Designing a nanobody against a glutathione-dependent peroxiredoxin

The target is a glutathione-dependent peroxiredoxin from Pseudomonadota: MEKRNITGGFSGAKVILFAVPGAFTPACSEKHLPGYESLHDDLIAAGADKVACLSVNDAFVMNQCARSQSIEKVMMLPDGNAEFTRKMGMLVSRESNGMGMRSWRYSMFVEDGSISKIFSESGLTDNPPGVPLKHSDAQTMLNFFRSR

The starting nanobody, numbered sequentially along its chain, is: EVQLVESGGGLVQPGGSLRLSCAASGVTPSNSIMGWFRQAPGKGREFVATHLLRGGSSRTNYADSVKGRFTISRDNAGNSVYLQMNSLRAEDTAVYYCLFKDRDPRDPGVIKKYWGQGTQVTVSS

This is the structural model for those sequences.
Amino acid sequence: MEKRNITGGFSGAKVILFAVPGAFTPACSEKHLPGYESLHDDLIAAGADKVACLSVNDAFVMNQCARSQSIEKVMMLPDGNAEFTRKMGMLVSRESNGMGMRSWRYSMFVEDGSISKIFSESGLTDNPPGVPLKHSDAQTMLNFFRSR
Amino acid sequence: EVQLVESGGGLVQPGGSLRLSCAASGVTPSNSIMGWFRQAPGKGREFVATHLLRGGSSRTNYADSVKGRFTISRDNAGNSVYLQMNSLRAEDTAVYYCLFKDRDPRDPGVIKKYWGQGTQVTVSS
């Protein structure tokens, strides 16, 4: 997300943002996004104001992804032009799978527009054989809030 | 109009106990979060403990630093929250703020939050 738009929407706010390689992808649909939806209220209780899912997809795709998984609490943030993802240094090629350019898997906590913590999955590279979900999941973020 | 009234702070020796209370008025307590954050001198406001009501059930969350020593509870009506603080340490010295969070009924993705005025807890010999 562009800093001006994010700052305008996130100014004075404590935001958890997690990024997935794509809407409807297996790990996103089965684990990452459902995990943040399931723990959404716990994350809010522990100090967050918003929880958002970012993907390099247009808004139509992101909206259908949310509907198909009955997402009610997590905010979907389409980054279809990949501008935010490129500026974060998280843009990778997934061309070997016919997916074009996509976001790496990570999560972060942003306070008043400044990154306070980032959990990036290891092995950031183009065309990876797979992207694990070990550091950017919702429980890891909740543990971080509890240890602060 | 939401109002939060805190009480129960004070001066106590290490190892002692205190019980904080917070009464909320002007709230709809169902599906809401109440709890406590604290701010020590020179630090930001940090999470202590929260009590979430959701669909007739409840969940509690504790900061690691207070687990086993602090217990959060909420009255049956859900308008008041309590923090029993046992085995107090000098590091617990802070202003403790009551928190109430609820979803905006017109925009459920927006969380409205309200803070009390704070009550001082001082743990010193």

Every structure and every gain or loss in binding here is a computed prediction, unconfirmed by experiment.

What does K112Y do in the nanobody's CDR3 loop? It is predicted to strengthen binding, and this candidate becomes the running best. Neither lysine nor tyrosine holds a steady contact with the target. Elsewhere, the nanobody's framework K67 no longer sits close to the target's R146. Separating two positive charges may help, but any link to the mutation is indirect.

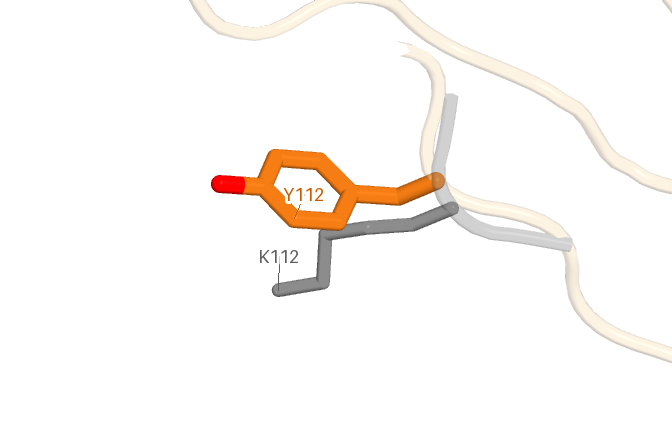
K112Y, with no target residue near enough to draw; close-ups show old side chains in gray, new ones in orange and target residues in blue. Each close-up shows one of several predicted models, with close polar atoms joined by dashes; the text goes by what most predictions agree on, which may be fewer bonds.

What happens when R103Y and D107N are added in CDR3? The candidate is superior by the score, and both mutations are carried forward. R103 forms a salt bridge with the target's D41 but also lies against the target's positive K73. Y103 hydrogen-bonds to D41 and packs against it, plausibly keeping a partner while shedding the repulsion. The nanobody's K101 also gains a salt bridge to the target's D49. Position 107 makes no steady contact either way, though the two mutations cannot be credited separately.

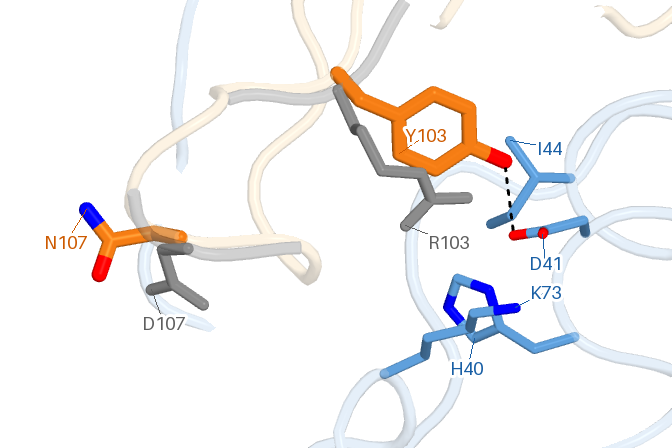
R103Y and D107N, with the target's H40, D41, I44 and K73.

How does L52Y in CDR2 fare alongside G109K and K113A in CDR3? The trio is predicted to weaken binding greatly and is dropped. No reliable complex emerges, so only the old contacts can guide us. L52 rests on the target's D41, G109 grazes its E72 and K73, and K113 forms a salt bridge with its D49. Added bulk or the loss of that bridge could be responsible.

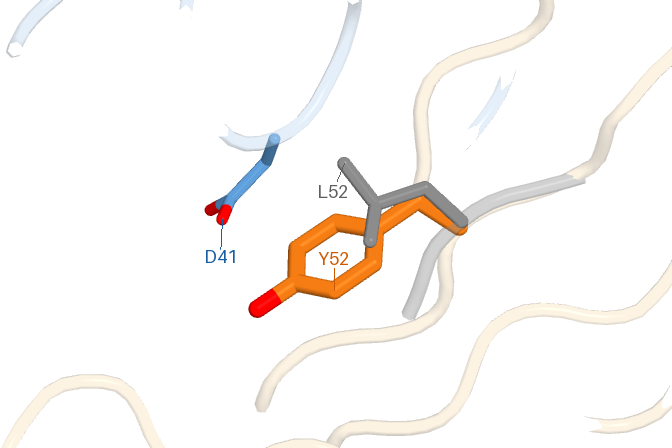
L52Y laid onto the earlier design's pose, beside the target's D41.

Suppose we combine R54S in CDR2 with Y103R and G109P in CDR3? This candidate is far inferior by the score and cannot be placed confidently on the target. Serine cannot replace R54's salt bridge to the target's D41, arginine at 103 may revive the repulsion with the target's K73, and proline restricts the backbone where glycine leaves it free. Any of these might contribute, and none is kept.

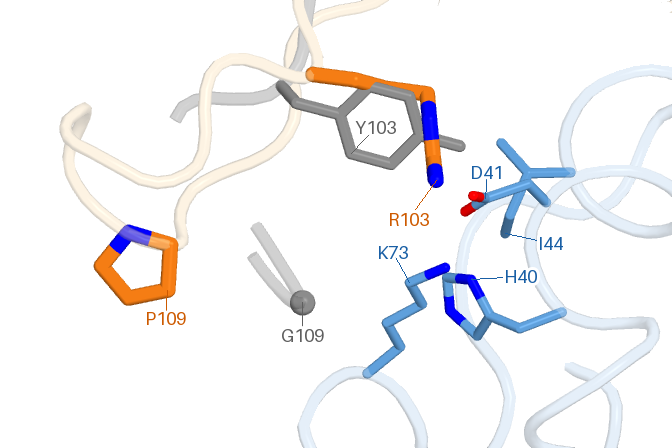
Y103R and G109P laid onto the earlier design's pose, with the target's H40, D41, I44 and K73.

What about K101V, D102S and P105R, all in CDR3? Together they are predicted to strengthen binding, giving a new running best. K101 hydrogen-bonds to the backbone of the target's I44 and A48, packs against I44 and pairs with D49, whereas valine only brushes I44. The nanobody's T50 also loses a hydrogen bond to the backbone of the target's A45, and positions 102 and 105 have no steady contacts before or after. In exchange, the nanobody's Y103 now packs against the target's K73, and its P108 against E72 and K73. Perhaps the loop settles better as a whole.

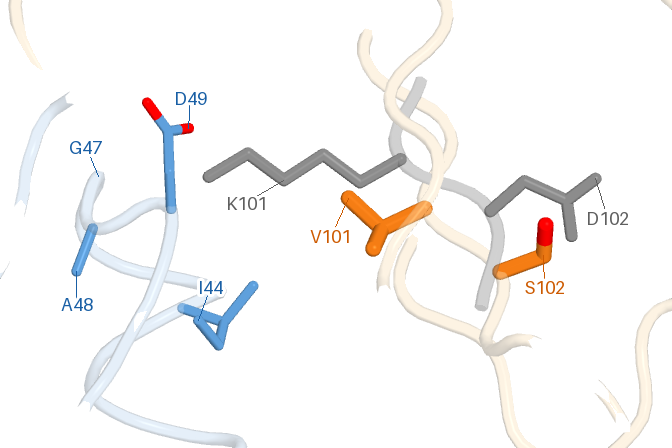
K101V and D102S, with the target's I44, G47, A48 and D49.

Where do V101K, Y103R and I111T take CDR3? The result is far inferior by the score, with no dependable binding pose, and the running best stands. Y103's hydrogen bond and ring are given up, and smaller, polar threonine replaces an isoleucine that lies against the target's I44 and D49. Since K101 and R103 both occur in the starting design, which does dock, suspicion falls on I111T or on the combination.

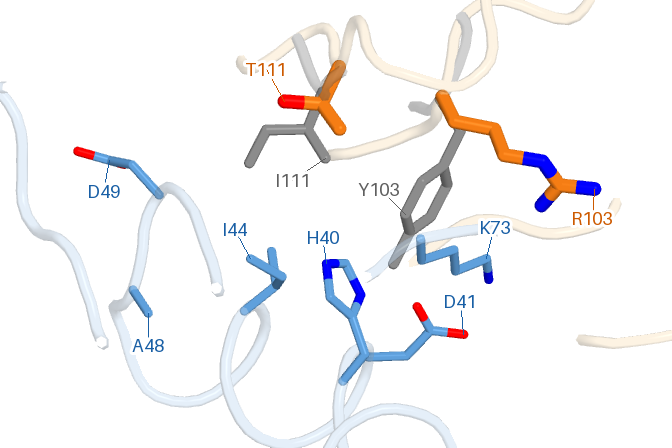
Y103R and I111T laid onto the earlier design's pose, with the target's H40, D41, I44, A48, D49 and K73.

What does Y103L do on its own? It is predicted to weaken binding, so tyrosine stays. Leucine still touches the target's D41 but cannot hydrogen-bond to it, and no longer packs against the target's K73. The nanobody's P108 also loses its contacts with the target's E72 and K73, and its I111 loses the one with D49. This single mutation suggests that tyrosine both grips the target and supports the rest of the loop.

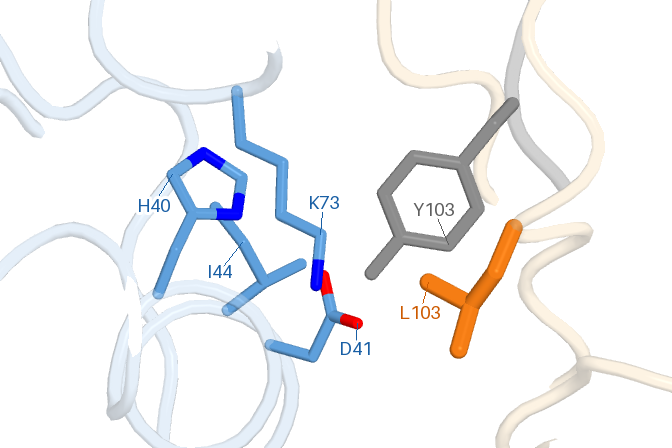
Y103L, with the target's H40, D41, I44 and K73.

And I33F, in CDR1? By the score it is far inferior, and it is discarded. I33 sits against I44 and A45, a small nonpolar patch on a target helix. Phenylalanine is also hydrophobic, yet no trustworthy complex is found. The likely reason is shape, with a broad, rigid ring fitting poorly where a branched chain fits well.

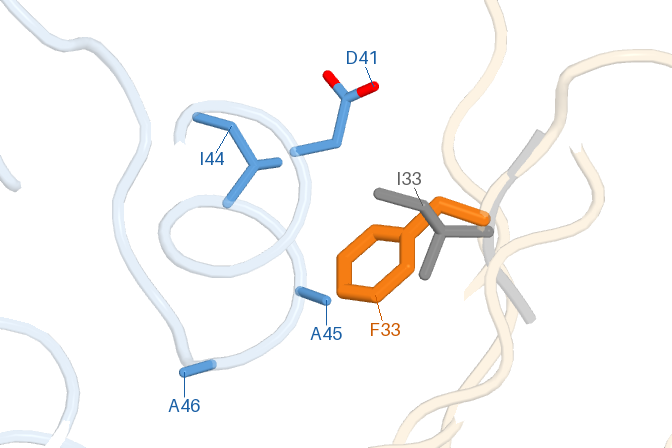
I33F laid onto the earlier design's pose, with the target's D41, I44, A45 and A46.

How does CDR2 respond to L52F alone? The mutation is predicted to weaken binding sharply, leaving no confident placement, so leucine remains. L52 lies against the target's D41, which the nanobody's R54 and Y103 also engage. A ring may crowd this busy spot, which would fit the earlier candidate containing L52Y as well.

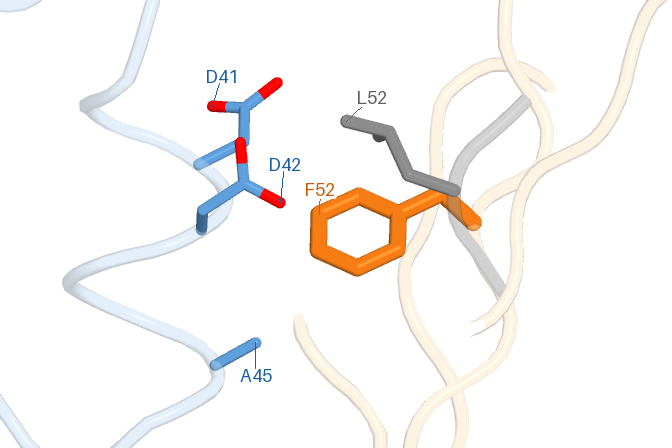
L52F, with the target's D41, D42 and A45.

What follows from pairing T50V in CDR2 with Y103D in CDR3? The pair is far inferior by the score, gives no reliable pose and is set aside. T50 packs against the target's A45, and valine keeps roughly its shape while removing its hydroxyl. Aspartate at 103 would bring a negative charge toward the target's negative D41 and remove the ring that meets its K73. That looks the harsher change, but T50V is not tested alone.

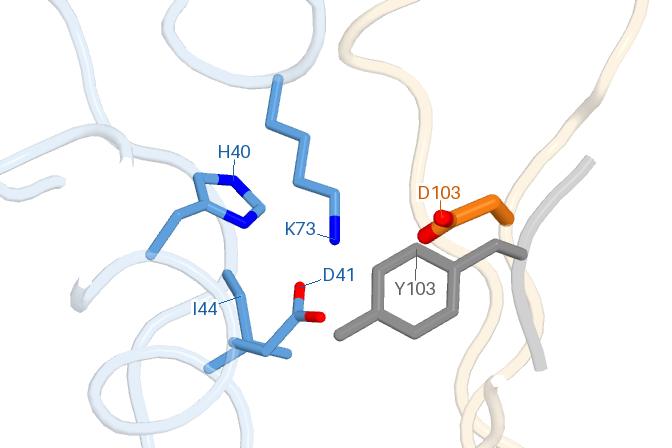
Y103D, with the target's H40, D41, I44 and K73.

What of T50I with L52R, both in CDR2? They are predicted to weaken binding severely, and neither is adopted. One might expect isoleucine to suit the target's A45 and arginine to pair with its D41, but no convincing complex forms in the model. Both side chains are larger than those they replace, and the arginine adds a positive charge near the nanobody's own R54. Crowding or repulsion may outweigh any new attraction.

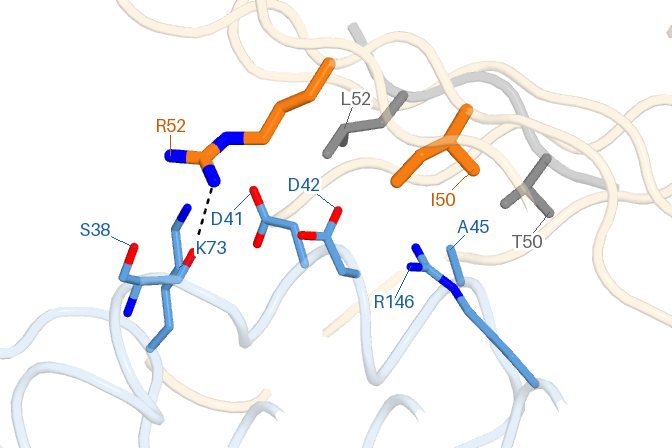
L52R and T50I, with the target's S38, D41, D42, A45, K73 and R146.

How do T50M and L52H in CDR2 behave with Y103R in CDR3? This candidate is far inferior by the score, its position on the target is uncertain, and the running best is unchanged. Methionine lengthens the side chain facing the target's A45, histidine brings a ring toward its D41, and arginine displaces the tyrosine that spans its D41 and K73. The result is consistent with limited room at 50 and 52, without proving it.

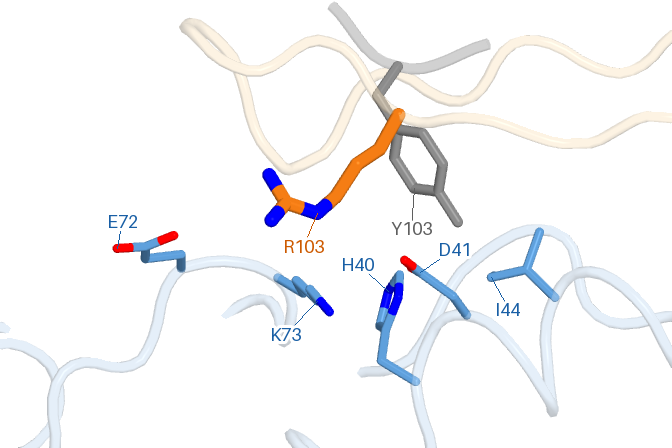
Y103R, with the target's H40, D41, I44, E72 and K73.

What do Y103F and I111Y do together in CDR3? They are predicted to weaken binding greatly and are not retained. F103 still packs against the target's D41, but lacks the hydroxyl for a hydrogen bond and loses contact with the target's K73. Y111 keeps touching the target's I44 and hydrogen-bonds to the backbone of its D49. The nanobody's G109 gains a backbone hydrogen bond with the target's E72, while its I33 loses contact with I44. The new bonds apparently do not repay the lost bond and packing.

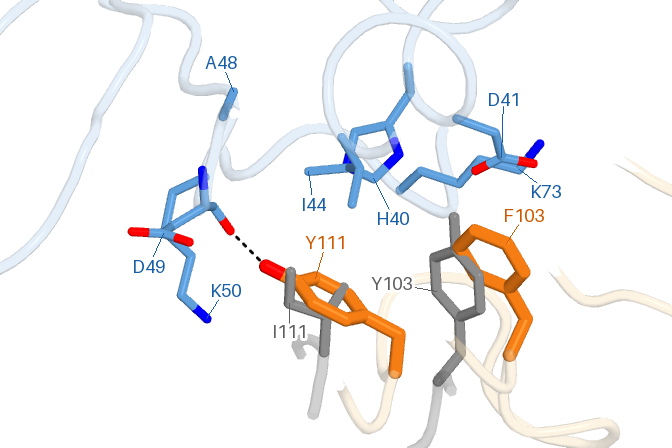
I111Y and Y103F, with the target's H40, D41, I44, A48, D49, K50 and K73.

Now, what if CDR3 takes P108Y and G109W? The candidate is far inferior by the score and goes no further. P108 packs against the target's E72 and K73, while G109 only skims those residues and K50. Afterward Y108 meets E72, W109 meets K73, and the nanobody's R59 gains a hydrogen bond to the backbone of the target's S38. These contacts do not explain so large a drop; the proline and glycine may matter for the loop's shape.

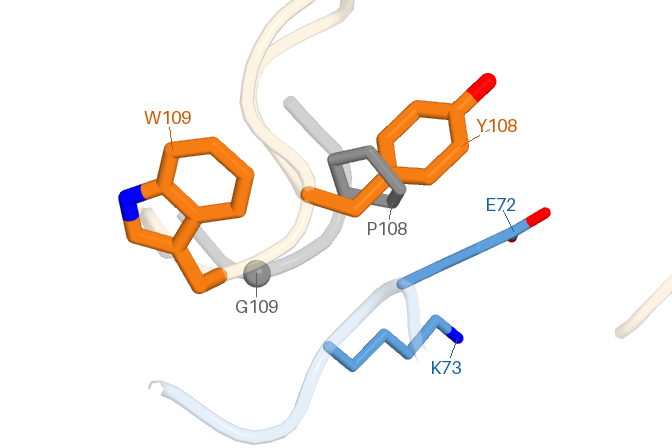
G109W and P108Y, with the target's E72 and K73.

What is the effect of R54K in CDR2 with I111L and K113P in CDR3? The set is predicted to weaken binding heavily, yields no credible pose and is left behind. R54K keeps the charge facing the target's D41, and I111L keeps a nonpolar group by its I44 and D49, though both alter shape. K113P removes a salt bridge to the target's D49 and a hydrogen bond to the backbone of its A48, and it constrains the loop. Proline is the natural suspect, but the three are not separated.

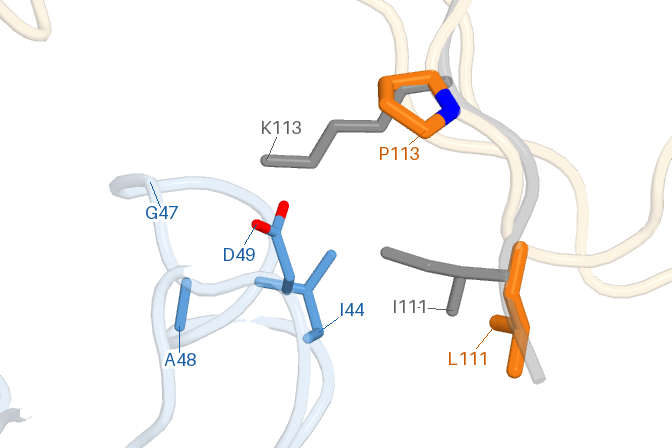
I111L and K113P laid onto the earlier design's pose, with the target's I44, G47, A48 and D49.

How about T28D in CDR1, S57D in CDR2 and V110I in CDR3? Predicted binding is about the same, so the running best stays. None of these positions touches the target steadily before or after, which probably explains why even two added negative charges make little difference.

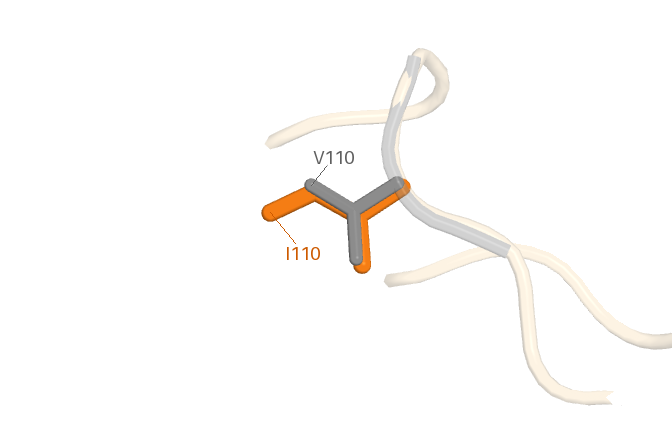
V110I, with no target residue near enough to draw.

The best design overall carries K101V, D102S, R103Y, P105R, D107N and K112Y. It is far superior to the start by the score, and its interface is predicted with confidence: EVQLVESGGGLVQPGGSLRLSCAASGVTPSNSIMGWFRQAPGKGREFVATHLLRGGSSRTNYADSVKGRFTISRDNAGNSVYLQMNSLRAEDTAVYYCLFVSYDRRNPGVIYKYWGQGTQVTVSS

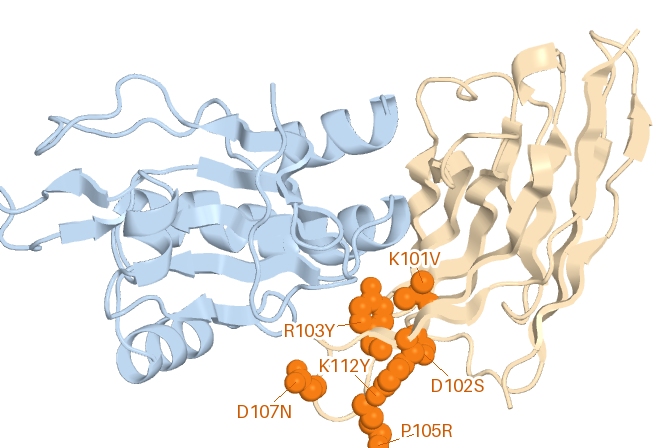
The whole final complex, with the target in pale blue, the nanobody in pale orange and the side chains that differ from the start as orange spheres.

So what does this target want from a binder? The predictions favor positive or hydrogen-bonding partners for its acidic residues: the nanobody's R54 for D41, R59 for D42 and K113 for D49. At nanobody position 103 they favor tyrosine, a neutral ring that hydrogen-bonds to the target's D41 and packs against its K73.

The target's stretch from I44 to G47 is covered by compact side chains at the nanobody's I33, T50 and I111, and by the framework rings F37 and F47. The nanobody's L52 rests on the target's D41 and its P108 on E72 and K73, while its framework N61 and D64 hydrogen-bond to the target's R146, with N61 also reaching D42.

The clearest predicted penalties, each from a single mutation, come from phenylalanine at nanobody position 33 or 52 and leucine at 103. Combined mutations argue more tentatively against enlarging 50, placing a charge at 103, putting bulky rings at 108 and 109, or replacing R54, I111 or K113. The predictions favor preserving these contacts while exploring CDR3 positions that have no steady contact of their own.